# A helical minibinder against a Solirubrobacterales FHA domain-containing protein

The starting design was an 83-residue minibinder that rested its second and third helices against an FHA domain-containing protein from Solirubrobacterales. Every structure and outcome here came from computational prediction, and none was confirmed by experiment.

Target: MRDPRILDTPTDLKRRLEAERRGVPFVCFRDGEGTQQIIALDPDSDHLSVGRDEGCEVCIGWDERVSRLHARLERSGGSWTVYDGGLSTNGTFLNGERVHGHRVLNDRDQLRFGDTEMSFRDTTQKRSRTVVAGREVDSAAVSPAQRKVLVALCRPYKHHSPFARPASNRDIAGELVLSVESVKSHLRALFAKFDLDDLPQNEKRVRLVEHAFQHGLVRDSEL

Starting binder: NSSSELEETREEYKEELSNILKNIEKGLKKGKKTSIEAFEDFIDAAEDIEDDIDDDEEEYAFNYAFLDVYEKLRKIVEEAEKQ

Predicted complex (target, then binder):
């Protein structure tokens, strides 16, 4: 990513440290002239638009591969997400994976819009330093059998249709060569793990799919 | 050979910055300096040096040296925070 002739300066790092101390999430990127830009994600705002249009809160006006309205950064439940549910022509990428809908942003996540790379920082997350050191937080929390069930549950979303529905227990059982009872048992464990038991039955499956995609538990390449 | 001169300039700045880092490391080890103060003091000292450079190639050599020594500081702070 970094051109040897475009280096972080002491001033660049000083500004990043100052932004970190303010305790407000921010994004950091370089504009078309190579100048560092830092945009705070104001806690009073629910969303910021990202795009080439000068009216966007995060304006990437120099990058022809960025759509006029390309993506949104949205605040939900104490976290920030990036949303691209078909807004962009060339896609939004989070840590190298194309975004389809909402994805939760973790401290130090790398975003790409067109040719512009952008770092997300949120030093208020209690895991920010541990995540950098330990890297396998969410995938390690789900057993291999549960992970296979999650991927199968999400399979109908391969083409990212907004009308897709979670796979049925029968479809999962057929794909994984398991009994329907075994699939139900795995799903109950997953509902409990992600605190979804209080939802109506039809909502539990949809929310589990949303959770899996938003938190990167199921990757597009697995479908 | 301008490539050789640029490398000599980079090494000279690296030595200067490393001396500043040694003083900061002493403050960290004695408990007289917090991790944040260590980063701020180093960056401020480096910024002061950078401000006196008005040649683009010399500034580039300095910034390269700065990043090398800054990485060492980051590791020193990381180790100090484990203790």
């Amino acid at each position: 990513m970094r051109d040897p002739r475009i280096l972080d300066t002491p001033t660049d790092l000083k500004r990043r440290l100052e932004a970190e101390r303010r305790g407000v999430p921010f994004v950091c990127f370089r504009d078309g002239e190579g100048t560092q830009q830092i945009i705070a994600l104001d806690p009073d705002s629910d969303h910021l638009s990202v795009g080439r249009d000068e009216g966007c809160e995060v304006c990437i006006g120099w990058d022809e591969r960025v759509s006029r309205l390309h993506a949104r950064l949205e605040r939900s439940g104490g976290s920030w997400t990036v949303y691209d549910g078909g807004l962009s022509t060339n896609g939004t990428f989070l840590n190298g994976e194309r975004v389809h809908g909402h994805r939760v942003l973790n401290d130090r996540d790398q975003l790409r819009f067109g040719d512009t790379e952008m770092s997300f920082r949120d030093t208020t997350q209690k895991r920010s330093r541990t995540v950098v050191a330990g890297r396998e937080v969410d995938s390690a929390a789900v057993s291999p059998a549960q992970r296979k069930v999650l991927v199968a549950l999400c399979r109908p979303y391969k083409h990212h249709s907004p009308f897709a529905r979670p796979a049925s227990n029968r479809d999962i059982a057929g794909e994984l060569v398991l009994s329907v009872e075994s699939v139900k048992s795995h799903l109950r464990a997953l509902f409990a793990k992600f605190d979804l038991d209080d939802l109506p039955q039809n909502e539990k499956r949809v929310r589990l799919v949303e959770h899996a995609f938003q938190h990167g538990l199921v990757r597009d390449s697995e479908l | 050979n301008s490539s050789s001169e640029l490398e000599e300039t980079r090494e000279e700045y690296k030595e200067e910055l490393s001396n500043i880092l040694k003083n900061i490391e002493k403050g960290l080890k004695k408990g007289k300096k917090t991790s944040i103060e260590a980063f701020e003091d180093f960056i401020d000292a480096a910024e002061d040096i950078e401000d006196d450079i008005d040649d683009d190639e010399e500034e580039y050599a300095f910034n390269y040296a700065f990043l090398d020594v800054y990485e060492k500081l980051r590791k020193i702070v990381e180790e100090a925070e484990k203790q």

From helix 2, the binder's I43 lay against target P10, L13, K14 and L17, while A46 and E50 touched P10. Binder D44 and E47 formed salt bridges with target K14, E47 also hydrogen-bonded to T11, and binder E40 paired with target R21. From helix 3, Y60, N63, Y64 and L67 surrounded the target's loop residue L7, while F62, F66 and Y70 together covered target T9, P10 and L13.

## Mutant 1: Y64->R

Y64->R outperformed the starting design in silico. The helix 3 tyrosine had leaned on target L7, which the arginine only grazed. The ring was evidently dispensable, and the position may have suited a flexible polar side chain, though no new contact explained the gain. This mutant became the current lead.

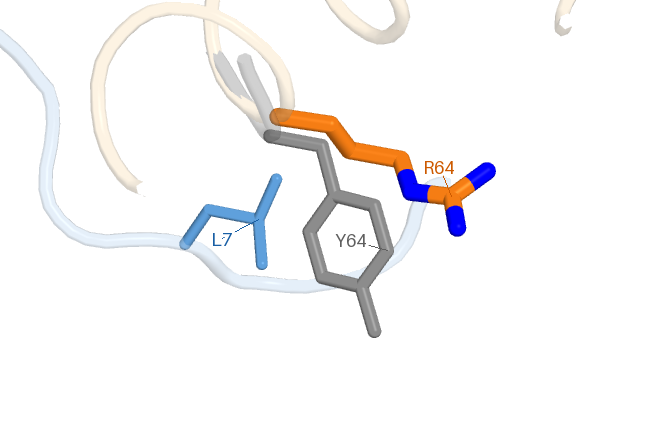
Y64->R beside target L7, with the old side chain in gray, the new one in orange and the target in blue. In every panel, a dashed line is a polar contact in that particular model; some don't hold up in repeat predictions, and the text doesn't count them.

## Mutant 2: I36->Y/I43->L/R64->E

The combination I36->Y/I43->L/R64->E gave a predicted gain. On helix 2, I36 had made no steady contact, but tyrosine reached target L17 and R21. L43 kept target L13 and K14 while releasing P10 and L17, and E64 only brushed L7. Binder F39 also met target L17 and binder L67 met D8, while E40 lost its salt bridge to R21.

Aromatic cover for L17 plausibly helped, but no single change could be credited. All three were carried forward.

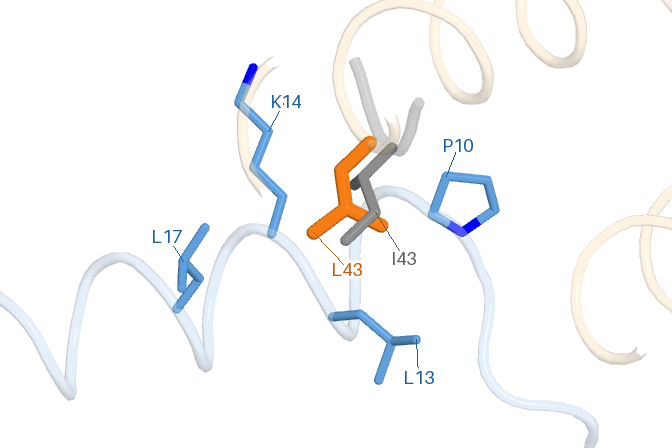
I43->L with target P10, L13, K14 and L17.

## Mutant 3: E47->Q

E47->Q performed about as well as the current lead in silico and was not kept. The amide preserved the hydrogen bond to target T11 but gave up the salt bridge to K14. The charge therefore seemed expendable, perhaps because binder D44 still paired with that lysine.

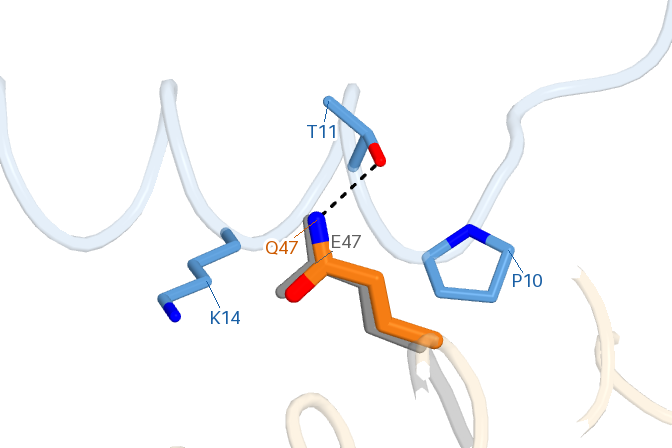
E47->Q with target P10, T11 and K14.

## Mutant 4: N63->M

The calculation disfavored N63->M. The helix 3 asparagine had sat against target L7 and T9; methionine kept both and reached P10, while binder L67 lost target D8. Extra nonpolar contact did not pay, suggesting that a compact amide fitted this loop better.

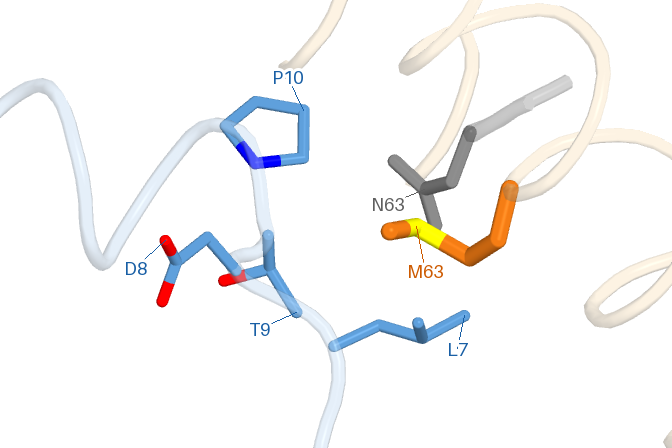
N63->M with target L7, D8, T9 and P10.

## Mutant 5: L67->K

L67->K produced a large predicted loss. Leucine had rested on target L7 and D8, whereas lysine scarcely reached L7, and the binder shifted. Despite the nearby aspartate, no salt bridge formed. The position apparently needed a nonpolar side chain able to pack against L7.

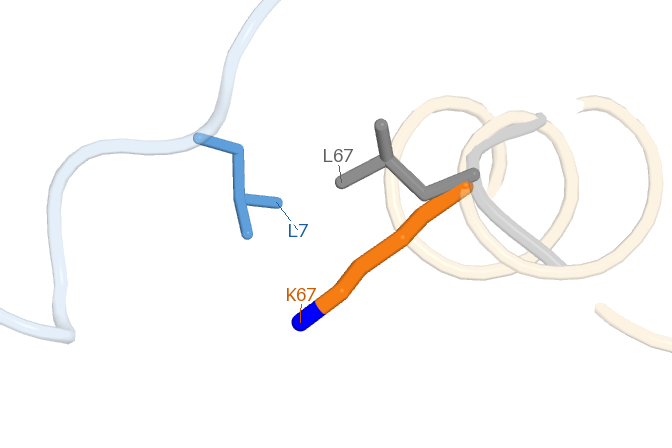
L67->K near target L7, with the old binder laid onto the new pose.

## Mutant 6: F66->I

F66->I underperformed the current lead by a wide margin in silico. The helix 3 phenylalanine had spanned target T9, P10 and L13, but isoleucine retained only P10. Binder E50 gained target P10 and binder Y60 a hydrogen bond to the P4 backbone, while L67 lost D8 and binder R74 approached the like-charged target R108. A short, branched side chain probably could not replace the ring's broad surface.

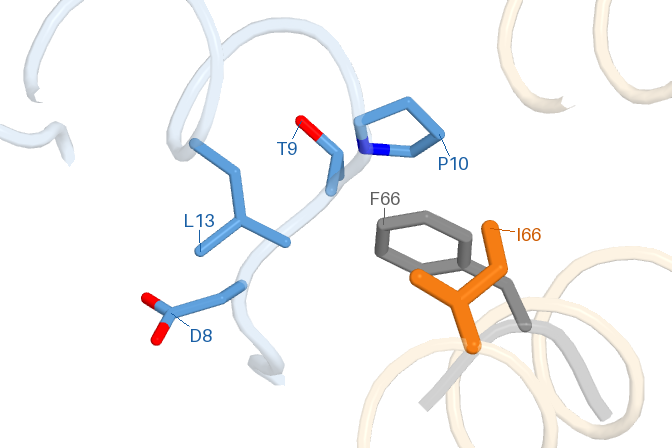
F66->I with target D8, T9, P10 and L13.

## Mutant 7: E40->D/L43->F/E50->D

E40->D/L43->F/E50->D, all on helix 2, was disfavored by the calculation. Where E40 had grazed target L17, aspartate formed a salt bridge with R21. F43 added L17 to the leucine's contacts, and D50 settled on P10, which E50 had only skimmed. However, binder Y36 lost target L17 and binder L67 lost D8. The new ring may have competed with Y36, but the changes could not be judged separately.

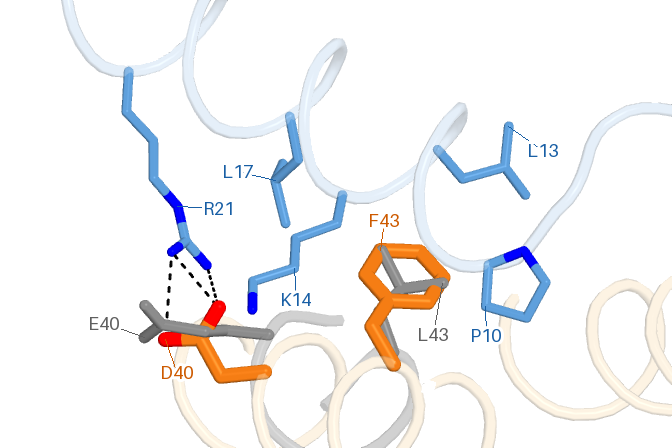
L43->F and E40->D with target P10, L13, K14, L17 and R21.

## Mutant 8: E40->S

With E40->S, the prediction was essentially unchanged, and the current lead stood. Glutamate and serine both made only glancing contact with target L17, so the acid seemed to contribute little at this edge.

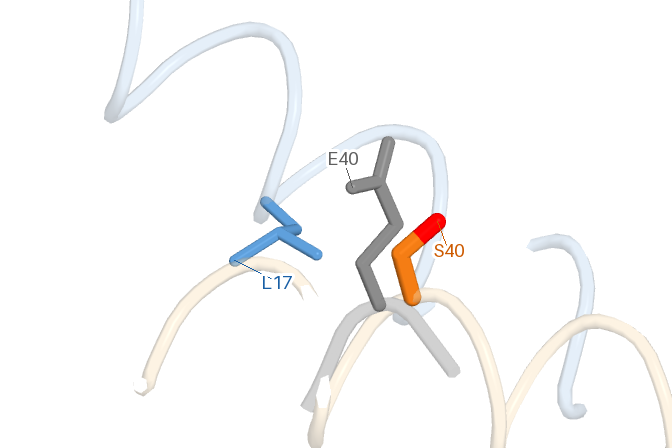
E40->S beside target L17.

## Mutant 9: E71->R

E71->R was favored by the calculation. The helix 3 glutamate had lacked a steady partner, but arginine hydrogen-bonded to the backbone of target Q214 and H215 and lay against H215. On helix 1, binder E7 now touched target S221 and binder R10 touched R219, while L67 lost D8.

Backbone carbonyls near the end of a helix are good partners for arginine. These bonds and the wider interface presumably outweighed placing both R10 and R71 near the positive target R219. This mutant became the current lead.

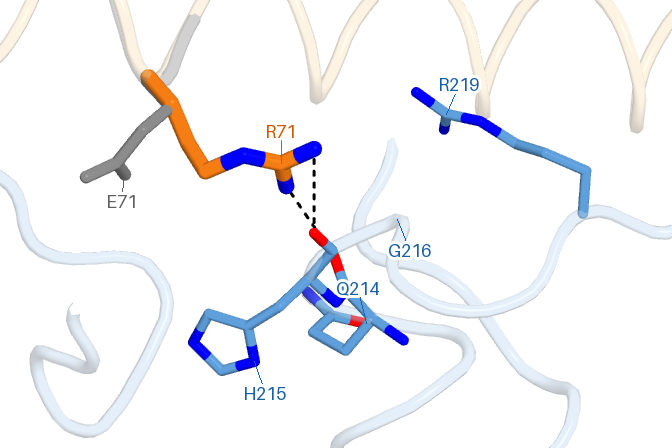
E71->R with target Q214, H215, G216 and R219, the old binder laid onto the new pose.

## Mutant 10: D44->E/D48->G/N63->R

A predicted loss followed D44->E/D48->G/N63->R. E44 maintained the salt bridge to target K14, and position 48 made no steady contact before or after. R63 kept target L7 and T9 and reached P4, hydrogen-bonding to its backbone. The binder shifted, however, and helix 1 left target R219 and S221. The bulky arginine or a helix-loosening glycine could have been responsible.

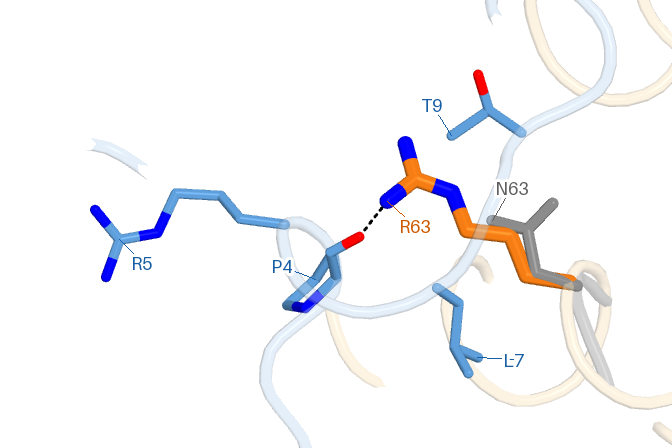
N63->R with target P4, R5, L7 and T9, the old binder laid onto the new pose.

## Mutant 11: L6->F

L6->F was neutral in silico and was not adopted. The helix 1 leucine had made no steady contact, while phenylalanine touched target D220. An aromatic ring probably had little to gain from a charged partner.

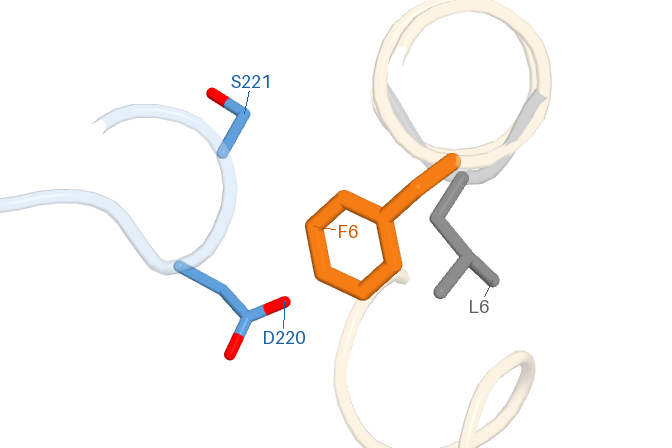
L6->F with target D220 and S221.

## Mutant 12: E64->I

E64->I underperformed in silico. In the current lead, E64 hydrogen-bonded to the backbone of target D220. Isoleucine could not do so and only brushed L7, and helix 1 lost target R219 and S221. Together with the earlier gain on replacing tyrosine, this suggested a preference for a flexible polar side chain.

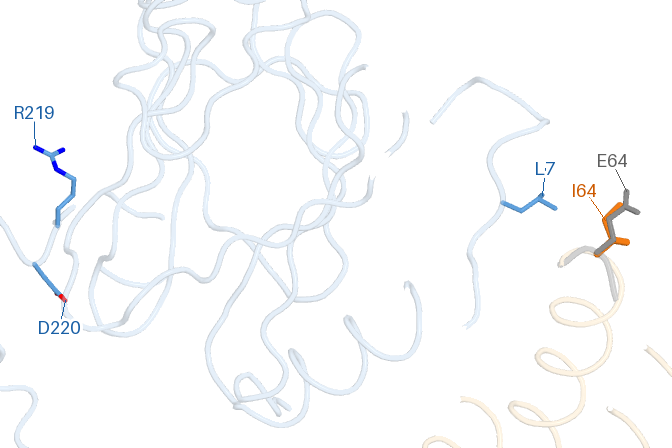
E64->I with target L7, R219 and D220.

## Mutant 13: S2->P/L6->F/N63->R

The calculation strongly disfavored S2->P/L6->F/N63->R. Binder position 2 remained without a steady partner, F6 found target R2, and R63 again added P4 and its backbone to L7 and T9. The binder shifted: its D56 and E59 met target P4 and its E57 paired with R2, while helix 1 lost R219 and S221.

Both mutants containing R63 moved and fared worse, which cast suspicion on that change without isolating it.

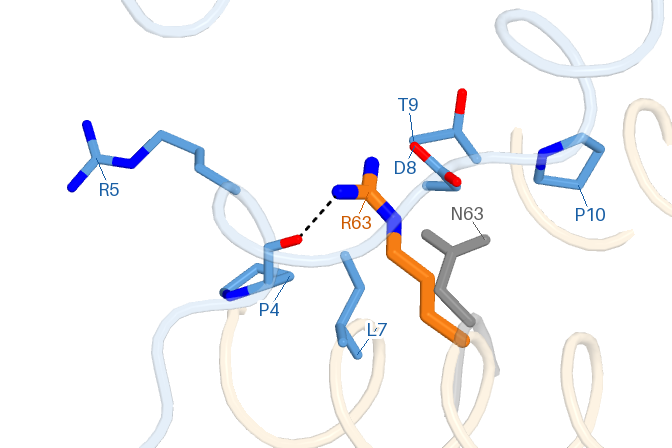
N63->R with target P4, R5, L7, D8, T9 and P10.

## Mutant 14: L67->V

L67->V fell far short of the current lead in silico. Valine lost the leucine's contact with target L7 and only skimmed D8; the binder shifted, and helix 1 left target R219 and S221. Since lysine had also lost heavily, the position seemed to require both reach and nonpolar character.

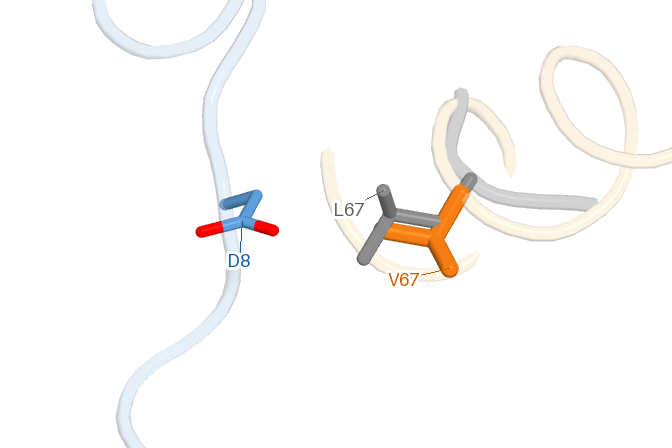
L67->V near target D8, with the old binder laid onto the new pose.

## Mutant 15: N63->D

N63->D brought a predicted loss. Aspartate held target L7 but not T9, and the helix 1 contacts with R219 and S221 disappeared. Because the two side chains are nearly the same shape, the cost probably came from introducing a charge or removing a hydrogen-bond donor.

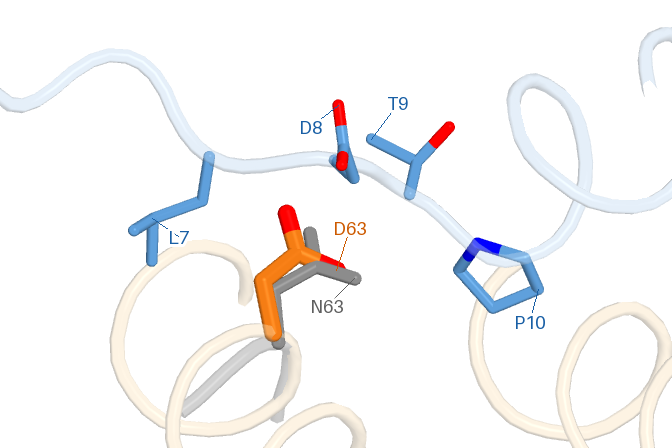
N63->D with target L7, D8, T9 and P10.

## Mutant 16: E47->R

E47->R was heavily disfavored by the calculation. The hydrogen bond to target T11 and the salt bridge to K14 both vanished, and the binder adopted a different pose, with arginine just brushing target E18. Neutral glutamine had been tolerated, so a long positive side chain beside K14, along with the loss of T11, was the likely problem.

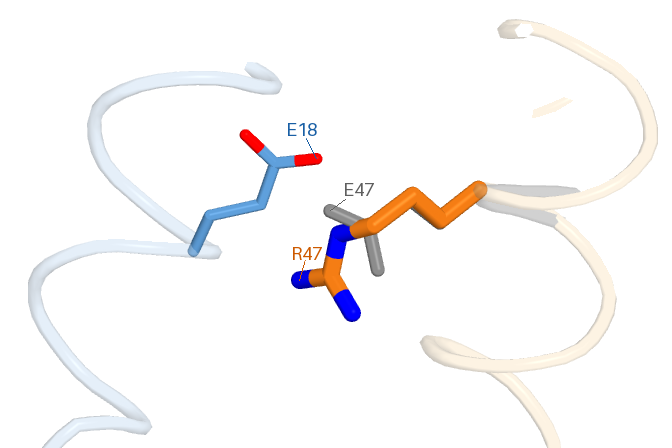
E47->R near target E18, with the old binder laid onto the new pose.

## Mutant 17: E40->D

On its own, E40->D underperformed in silico. Aspartate exchanged a glancing contact with target L17 for a salt bridge to R21, and binder Y36 gained a backbone hydrogen bond with R21. Yet the binder shifted and helix 1 lost target R219 and S221. As serine had been harmless, the pull toward R21 may have cost contacts at the other edge.

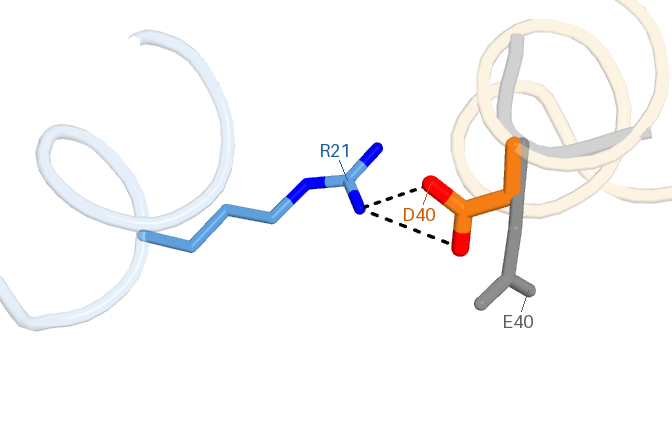
E40->D with target R21, the old binder laid onto the new pose.

## Mutant 18: E81->R

E81->R resulted in a predicted loss. Near the end of helix 3, glutamate had grazed target T130, and arginine found no steady partner. The binder shifted and helix 1 again left target R219 and S221, though so faint a local contact did not explain why.

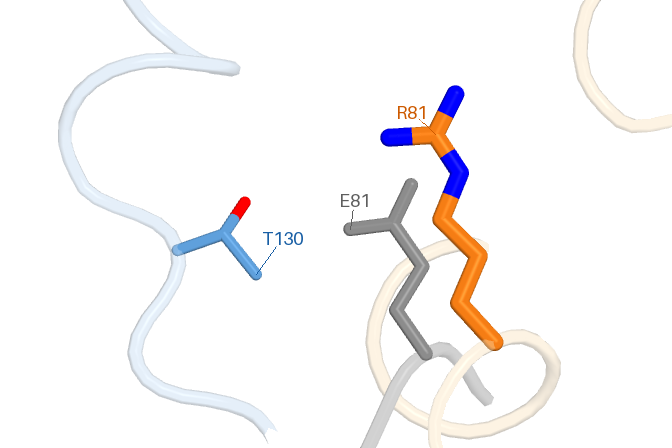
E81->R near target T130.

## The final design and the target's preferences

Mutant 9 was the best overall, carrying I36->Y/I43->L/Y64->E/E71->R relative to the start. It far outperformed the starting design in silico, and its interface was predicted with confidence.

Final binder: NSSSELEETREEYKEELSNILKNIEKGLKKGKKTSYEAFEDFLDAAEDIEDDIDDDEEEYAFNEAFLDVYRKLRKIVEEAEKQ

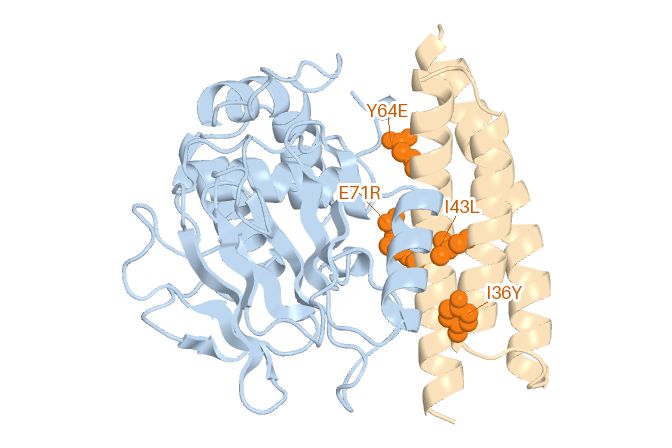
The final complex, with the target in pale blue, the binder in pale orange and the side chains that differ from the start as orange spheres.

The predictions favored close nonpolar cover of the target's L7 to L17 stretch. Binder position 66 called for a broad aromatic ring over target T9, P10 and L13, and position 67 for a leucine reaching L7. The small neutral amide of N63 suited the adjacent loop. Binder Y36, F39 and L43 covered target L13, K14 and L17, although their individual contributions were not separated.

Around this core, the calculations favored polar side chains: glutamate or glutamine at binder position 47 for target T11, with D44 beside K14; glutamate at 64 for the target's D220 backbone; and arginine at 71 for the backbone of Q214 and H215.

They disfavored shortening binder residues 66 or 67, placing a positive charge at 47, 67 or 81, lengthening or charging 63, and making 64 nonpolar. New contacts with target P4 or a salt bridge to R21 did not pay when the binder shifted and helix 1 lost its hold on R219 and S221.